# Antibody substitutions against a transglycosylase SLT domain protein

The target is a transglycosylase SLT domain-containing protein from Paeniclostridium sordellii, possibly just one domain of it. Its site is mostly helical, mixing charged, aromatic and aliphatic side chains with nearby loops.

Target sequence: MKSIAKEYNLDPYLLAALGHFESRFDDKKYEKNSNNGIFRLSDQSATKLAKELNINNFKPENLIDEKTSLKLGAYYVSKYNDKNLDKTIQEWNVKNGEDDKFDRREYAHKYYLPKIEQNIKIFKILYPELSM

Starting antibody Fv: VH: EVQLLESGGGLVQPGGSLRLSCAASGFTLSRYQMTWVRQAPGKGLEWVSSIIDLLSTTYYADSVKGRFTISRDNSKNTLYLQMNSLRAEDTAVYYCAKALEPNSPYFDFDLWGRGTLVTVSS VL: DIQMTQSPSSLSASVGDRVTITCRASQSTLKNLNWYQQKPGKAPKLLIYARKKLQSGVPSRFSGSGSGTDFTLTISSLQPEDFATYYCQQEFENALTFGQGTKLEIK

Predicted complex (target, then binder):
Amino acid sequence: MKSIAKEYNLDPYLLAALGHFESRFDDKKYEKNSNNGIFRLSDQSATKLAKELNINNFKPENLIDEKTSLKLGAYYVSKYNDKNLDKTIQEWNVKNGEDDKFDRREYAHKYYLPKIEQNIKIFKILYPELSM
Amino acid sequence: EVQLLESGGGLVQPGGSLRLSCAASGFTLSRYQMTWVRQAPGKGLEWVSSIIDLLSTTYYADSVKGRFTISRDNSKNTLYLQMNSLRAEDTAVYYCAKALEPNSPYFDFDLWGRGTLVTVSS
Amino acid sequence: DIQMTQSPSSLSASVGDRVTITCRASQSTLKNLNWYQQKPGKAPKLLIYARKKLQSGVPSRFSGSGSGTDFTLTISSLQPEDFATYYCQQEFENALTFGQGTKLEIK
């Protein structure tokens, strides 16, 4: 995880916090019609991201591969990690949602973001050596 | 042998004070979110207080704010609930519980103690 | 603040039945809804966490699902040991809320 964060010029604590919140790092099982991998990407989002990265022969089942999942998630976060974490988290929840009937922007702002911030604080206490 | 053991319950008069203890064995208490949950006789579960030790943060239900204090003593691997200004409606079995995953902000509790009864009555 | 409403409040079913208990939240954490089982005189036991993840040692006949504010606990083939009260629970803004409970009785 740490080398991927460096490759994409990301805060490694943010990347870890996202992965932990999405999957608790429990990424070993592919489920059809569901979000998969460390970052729980939809098949549609993962395929689009893989195309943008020129990953040949990508299949959604490849999301159970830790290296692939990390690369796609880090790339996605890097596209929106410009200036506004709240907006990044909102877009993440809208594009990777399993059910579009739910107000994912409000959920992202009111619950997801605060939990990511708590996770970041915890990881900084436990793994201070990960500072860039 | 991972377990939690509550103690310190008993009969107390309204306005009185009581300190509950929750002794942890088989794991390091300060690495987990810990919570107190109570259950009045014949009623459902009610959250009382939680602590995330790594973040130095404590949380309380509105019904107990200003009266109860959650704390721990890491040298004794023990969680406490100091209960002051007790009322009849505080009568309940008090459980302590440990969050599933160490070092996380989630409130999902996989290990529970047996409970200790607090009775607030004249 | 957060209200959790379970349905039904009580239920009678026979061994082998498929049982569904629902939980409706006034606000949702989407992924962080938990289910507990409590037998008389005992502490609660975690069955399902993170909406659908099965706790270690819990039989596979238990499953969780749901989206938005509506969540379900399903027992695919009811066993005699499953009579208990079931609670849903979530956290919002670091405050915990439990549903009022569903008492499951075996016919």

All structures and binding effects here are computed, not measured. Numbering runs sequentially along each chain. Each mutant is built on and compared with the running best, initially the starting Fv.

## CDR-H2 and the light-chain contacts

Problem: What does heavy-chain p.Leu54Val do in CDR-H2?

Solution: It is predicted to weaken binding. Leucine packs against target Leu126, and the shorter valine may not reach as well. The mutant has no reliable pose to confirm this.

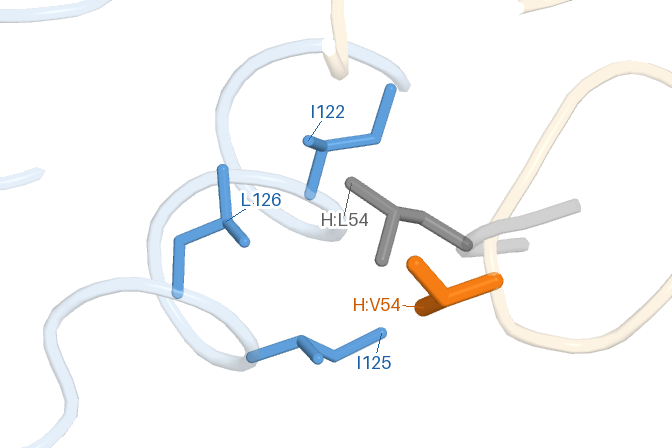
Heavy-chain p.Leu54Val (old side chain gray, new orange) with target Ile122, Ile125 and Leu126 (blue). These views use one predicted model apiece and draw its polar contacts as dashes; a bond that most other predictions lack is treated as absent in the text.

Problem: How does light-chain p.Thr29Val fare in CDR-L1?

Solution: It is predicted to bind far more weakly. Threonine rests against target Tyr111 and hydrogen-bonds through its backbone to target Tyr107. Valine keeps the shape without the hydroxyl, but its placement is uncertain, leaving the large loss unexplained.

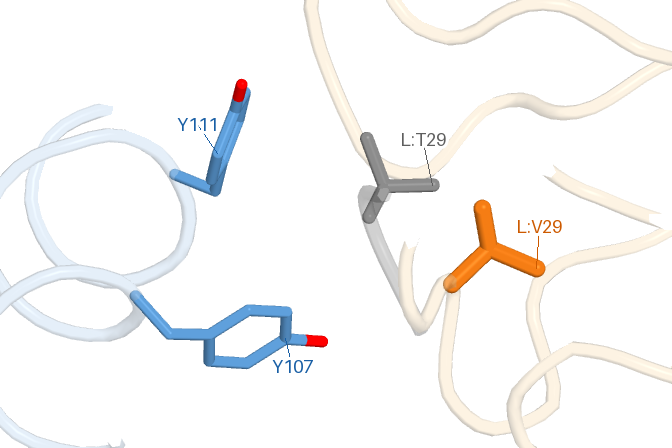
Light-chain p.Thr29Val with target Tyr107 and Tyr111.

Problem: What follows from heavy-chain p.Asp108Tyr (CDR-H3) with light-chain p.Asn94Tyr (CDR-L3)?

Solution: The pair is predicted to destabilize the complex greatly. The aspartate forms a salt bridge with target Arg24, while the asparagine hydrogen-bonds to target Lys115 and Gln118. No dependable pose emerges; lost charge or added bulk could be responsible.

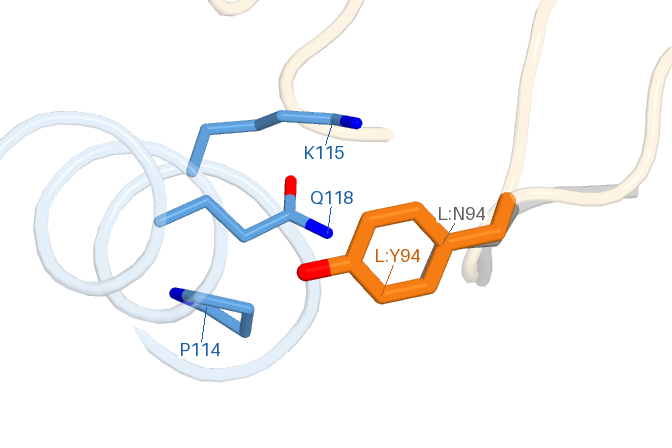
Light-chain p.Asn94Tyr, overlaid on the earlier pose, with target Pro114, Lys115 and Gln118.

Problem: How do light-chain p.Ser28Trp and p.Lys31Asn affect CDR-L1?

Solution: They are expected to hurt. Serine lies against target Phe102, and lysine pairs with target Glu22. Tryptophan may crowd its neighbour and asparagine cannot form the salt bridge, though the new contacts are unresolved.

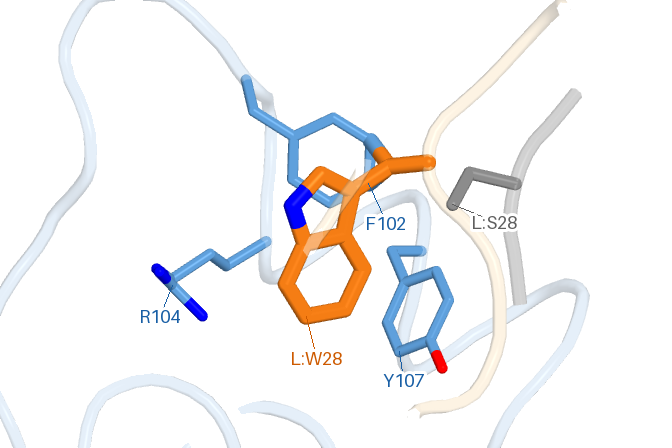
Light-chain p.Ser28Trp with target Phe102, Arg104 and Tyr107.

## Around the target's tyrosines and Gln118

Problem: What about heavy-chain p.Phe107Tyr (CDR-H3) with light-chain p.Thr29Gly?

Solution: Together they are predicted to diminish binding. The phenylalanine only grazes target Lys115, while glycine removes the side chain beside target Tyr111 and may loosen the loop. The pose is uncertain, and neither substitution can be singled out.

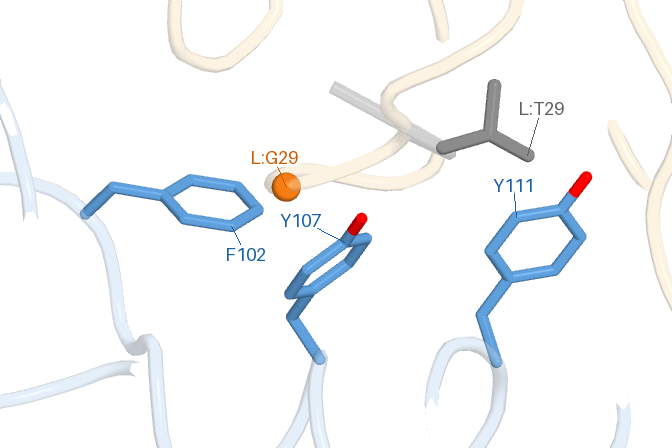
Light-chain p.Thr29Gly, overlaid on the earlier pose, with target Phe102, Tyr107 and Tyr111.

Problem: What does light-chain p.Asn32Asp do in CDR-L1?

Solution: The mutant is predicted to bind more weakly. Asparagine hydrogen-bonds to target Arg24 and Tyr111. An acid near arginine looks attractive, but aspartate cannot donate a side-chain hydrogen bond and is costly to bury. Without a trustworthy pose, these remain possible reasons.

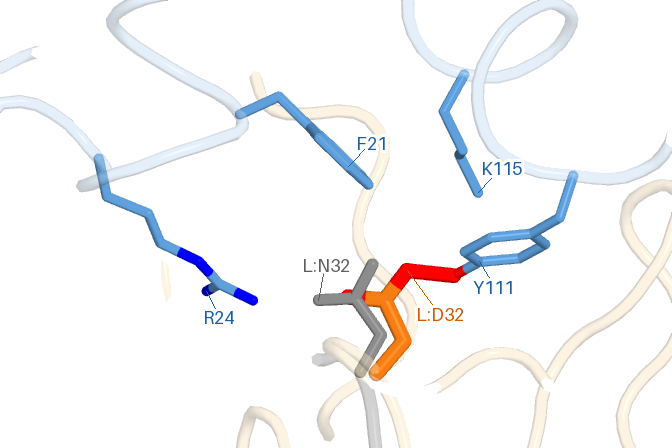
Light-chain p.Asn32Asp with target Phe21, Arg24, Tyr111 and Lys115.

Problem: How does heavy-chain p.Leu55Asn (CDR-H2) combine with light-chain p.Tyr49Phe (framework) and p.Asn94Ile?

Solution: The combination is predicted to weaken binding sharply. Leucine packs against target Gln118, Lys121 and Ile122, whereas the tyrosine merely brushes target Arg24. The mutant cannot be placed reliably, but may suffer from making a packing residue polar and a hydrogen-bonding asparagine nonpolar.

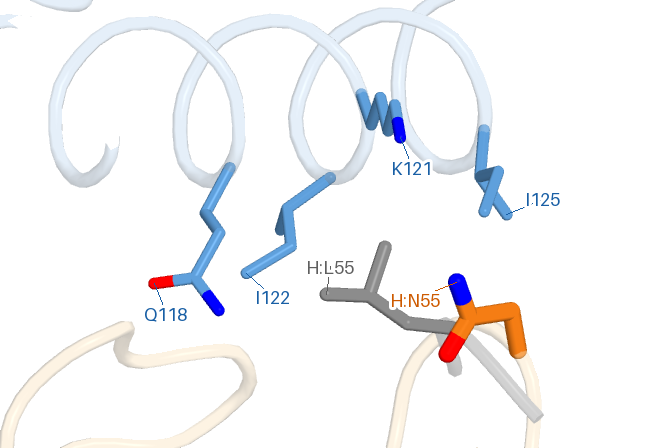
Heavy-chain p.Leu55Asn, overlaid on the earlier pose, with target Gln118, Lys121, Ile122 and Ile125.

Problem: What is the effect of light-chain p.Thr29Met?

Solution: Predicted binding is about unchanged, and the starting Fv remains the running best. Methionine only skims target Tyr107, giving up threonine's backbone bond and packing. Light-chain Glu91 also loses its hydrogen bond to target Tyr111. These contacts therefore seem dispensable here.

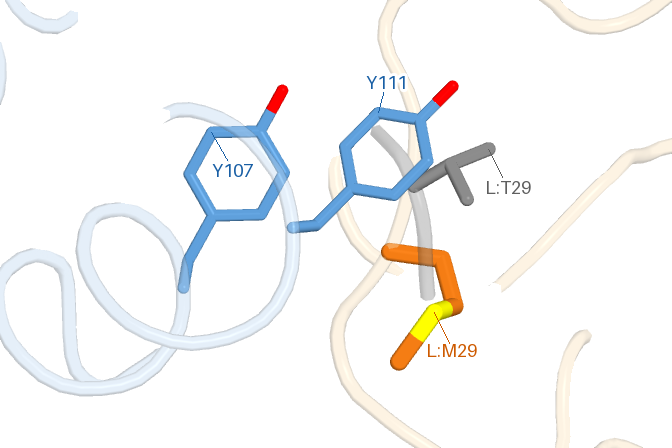
Light-chain p.Thr29Met with target Tyr107 and Tyr111.

Problem: What comes of heavy-chain p.Leu55Ser and p.Phe107Val with light-chain p.Asn32Met?

Solution: They are expected to hurt badly. Serine offers little surface to target Ile122, valine removes a ring from CDR-H3, and methionine cannot reproduce the amide's bonds to target Arg24 and Tyr111. Any could contribute, and no pose is convincing.

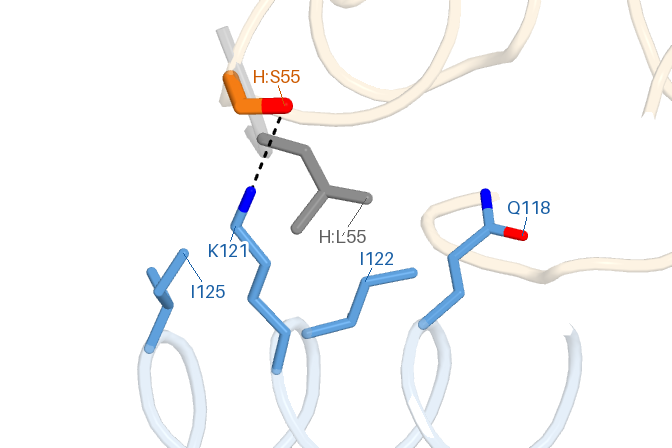
Heavy-chain p.Leu55Ser with target Gln118, Lys121, Ile122 and Ile125.

## CDR-H3 and the neighbouring light-chain loops

Problem: How does heavy-chain p.Tyr106Phe (CDR-H3) fare with light-chain p.Thr29Phe?

Solution: This mutant is predicted to bind more tightly and becomes the running best. Heavy-chain Phe106 keeps the packing against target His20, Phe21 and Arg24, while shedding hydrogen bonds to target His20, Asn119 and the Phe21 backbone. Light-chain Phe29 trades threonine's contacts for packing against target Glu106, Tyr107 and Lys110. Nearby, light-chain Lys31 replaces Leu30 against target Tyr107, and light-chain Lys52 bonds to target Ser34. Added packing may outweigh the lost bonds, but credit cannot be divided between the substitutions.

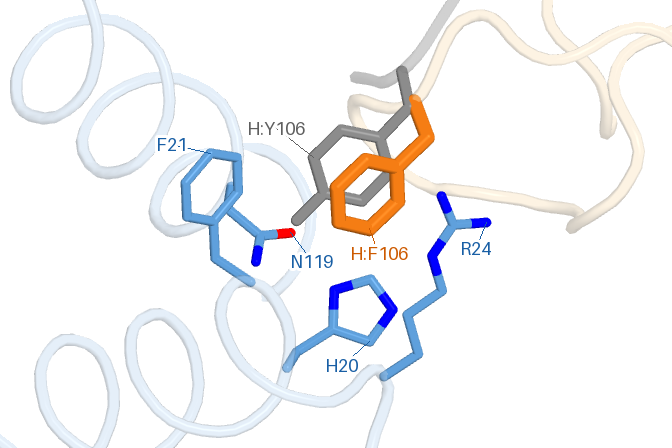
Heavy-chain p.Tyr106Phe with target His20, Phe21, Arg24 and Asn119.

Problem: What does heavy-chain p.Asp108Glu do?

Solution: It is predicted to strengthen binding and is carried forward. The salt bridge to target Arg24 persists, and heavy-chain Glu101 gains one to the same arginine. The longer acid may improve the geometry, offsetting the approach of positive light-chain Lys53 to that arginine and the lost bond to target Ser34.

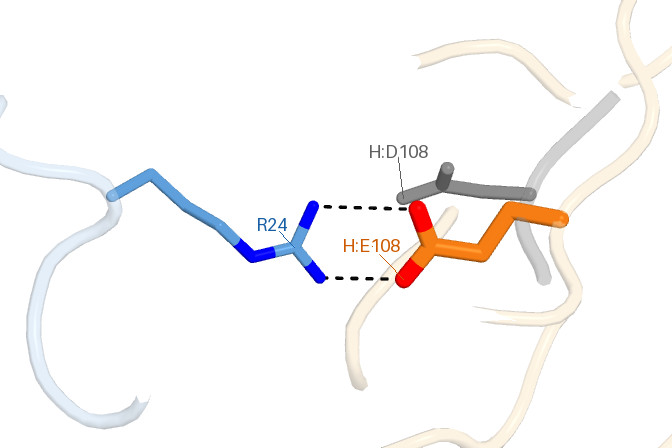
Heavy-chain p.Asp108Glu with target Arg24.

Problem: What follows from heavy-chain p.Asn103Tyr (CDR-H3) with light-chain p.Lys52Ser (CDR-L2)?

Solution: They are predicted to destabilize the complex. Tyrosine meets target Leu126 as asparagine does, and neither residue at light-chain 52 makes a lasting contact. Heavy-chain Leu55 loses target Ile122, and light-chain Asn94 loses its bond to target Gln118, suggesting an unfavourable shift even though light-chain Lys53 leaves target Arg24.

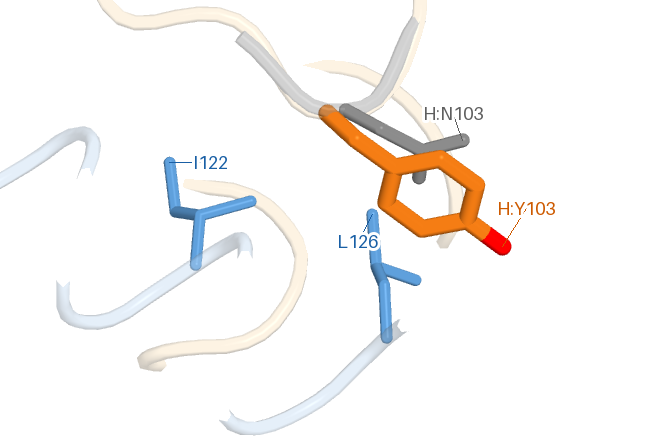
Heavy-chain p.Asn103Tyr with target Ile122 and Leu126.

Problem: How do heavy-chain p.Ala99Asn and p.Pro105Ile (CDR-H3) combine with light-chain p.Arg51Asp (CDR-L2)?

Solution: The three are predicted to boost binding, giving a new running best. Isoleucine retains proline's backbone bond to target Lys115 and packing against target Lys115, Gln118 and Asn119, but exchanges target Ile122 for Phe21. The other two positions have no steady contact before or after.

Heavy-chain Tyr59 gains a hydrogen bond to target Gln118, light-chain Ser28 and Leu30 settle against target Phe102, and light-chain Lys53 moves away from target Arg24. Light-chain Lys31 and Phe92 lose packing against target Tyr107 and Lys110, respectively. Isoleucine may fill the site better, though its effect is not isolated.

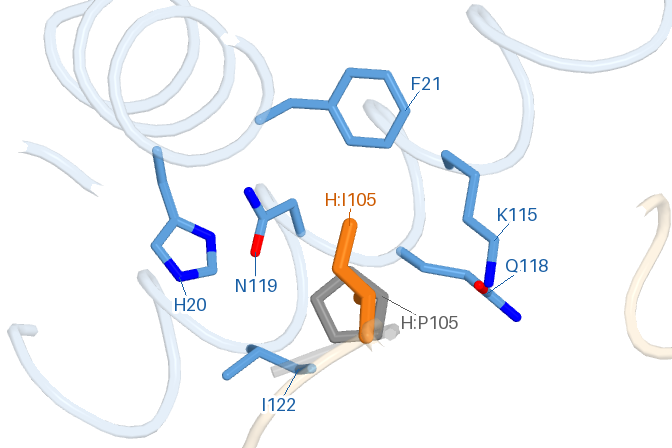
Heavy-chain p.Pro105Ile with target His20, Phe21, Lys115, Gln118, Asn119 and Ile122.

Problem: What about heavy-chain p.Phe106Ser with light-chain p.Tyr49Arg and p.Phe92Tyr (CDR-L3)?

Solution: Binding is predicted to be much weaker. Serine removes the ring lying against target His20, Phe21 and Arg24, arginine puts positive charge near target Arg24, and tyrosine adds a hydroxyl to the ring beside target Tyr107 and Tyr111. Each is a plausible cost, but the pose is unresolved.

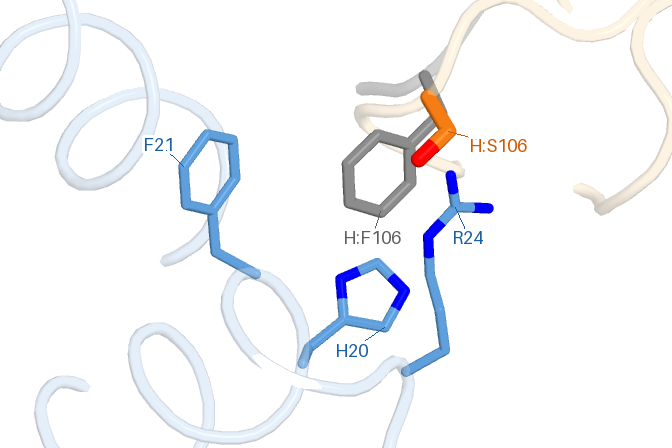
Heavy-chain p.Phe106Ser, overlaid on the earlier pose, with target His20, Phe21 and Arg24.

Problem: How does heavy-chain p.Glu108Asp fare with light-chain p.Phe29Asp and p.Leu30Gly (CDR-L1)?

Solution: The mutant is predicted to bind more weakly. Heavy-chain Asp108 keeps the salt bridge but undoes an earlier favourable substitution. Light-chain Asp29 forms a backbone bond to target Tyr107, which phenylalanine now only grazes. Glycine forfeits leucine's packing against target Phe102 and Tyr107, and light-chain Lys31 loses a bond to the target Glu22 backbone. The new bond apparently cannot compensate.

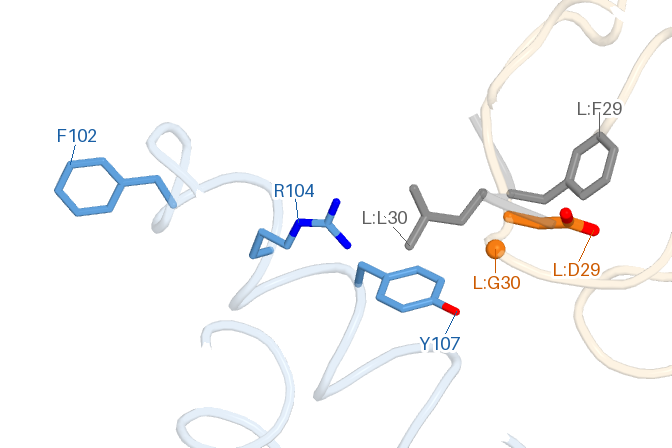
Light-chain p.Phe29Asp and p.Leu30Gly with target Phe102, Arg104 and Tyr107.

## The whole interface

The best design carries heavy-chain p.Ala99Asn, p.Pro105Ile, p.Tyr106Phe and p.Asp108Glu, with light-chain p.Thr29Phe and p.Arg51Asp. It is predicted to bind far more tightly than the starting Fv, with a confidently modelled interface.

Final Fv: VH: EVQLLESGGGLVQPGGSLRLSCAASGFTLSRYQMTWVRQAPGKGLEWVSSIIDLLSTTYYADSVKGRFTISRDNSKNTLYLQMNSLRAEDTAVYYCAKNLEPNSIFFEFDLWGRGTLVTVSS VL: DIQMTQSPSSLSASVGDRVTITCRASQSFLKNLNWYQQKPGKAPKLLIYADKKLQSGVPSRFSGSGSGTDFTLTISSLQPEDFATYYCQQEFENALTFGQGTKLEIK

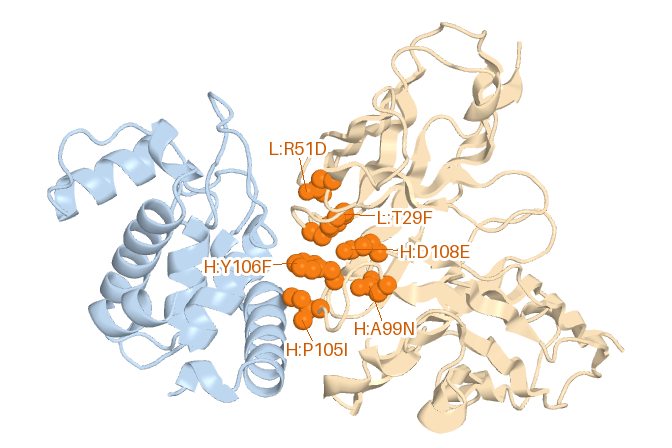
The final complex, with target pale blue, binder pale orange and side chains that differ from the start as orange spheres.

The predictions favor nonpolar heavy-chain contacts: Leu54 and Leu55 along the target helix from Gln118 to Leu126, and Ile105 and Phe106 around target Phe21. Light-chain Leu30 and Phe92 cover the target's aromatic patch of Phe102, Tyr107 and Tyr111.

Target Arg24 is best served by glutamate at heavy-chain 108 and a neutral amide at light-chain 32. The best design also pairs light-chain Lys31, Lys52, Lys53 and Glu91 with target Glu22, Glu31, Asp26 and Lys115, respectively.

The predictions argue against shortening heavy-chain Leu54, valine at light-chain 29 and aspartate at light-chain 32. More tentatively, since the evidence comes from combined substitutions, avoid small or polar residues at heavy-chain 55 and 106 or light-chain 30, bulky replacements for light-chain Asn94, and extra positive charge near target Arg24.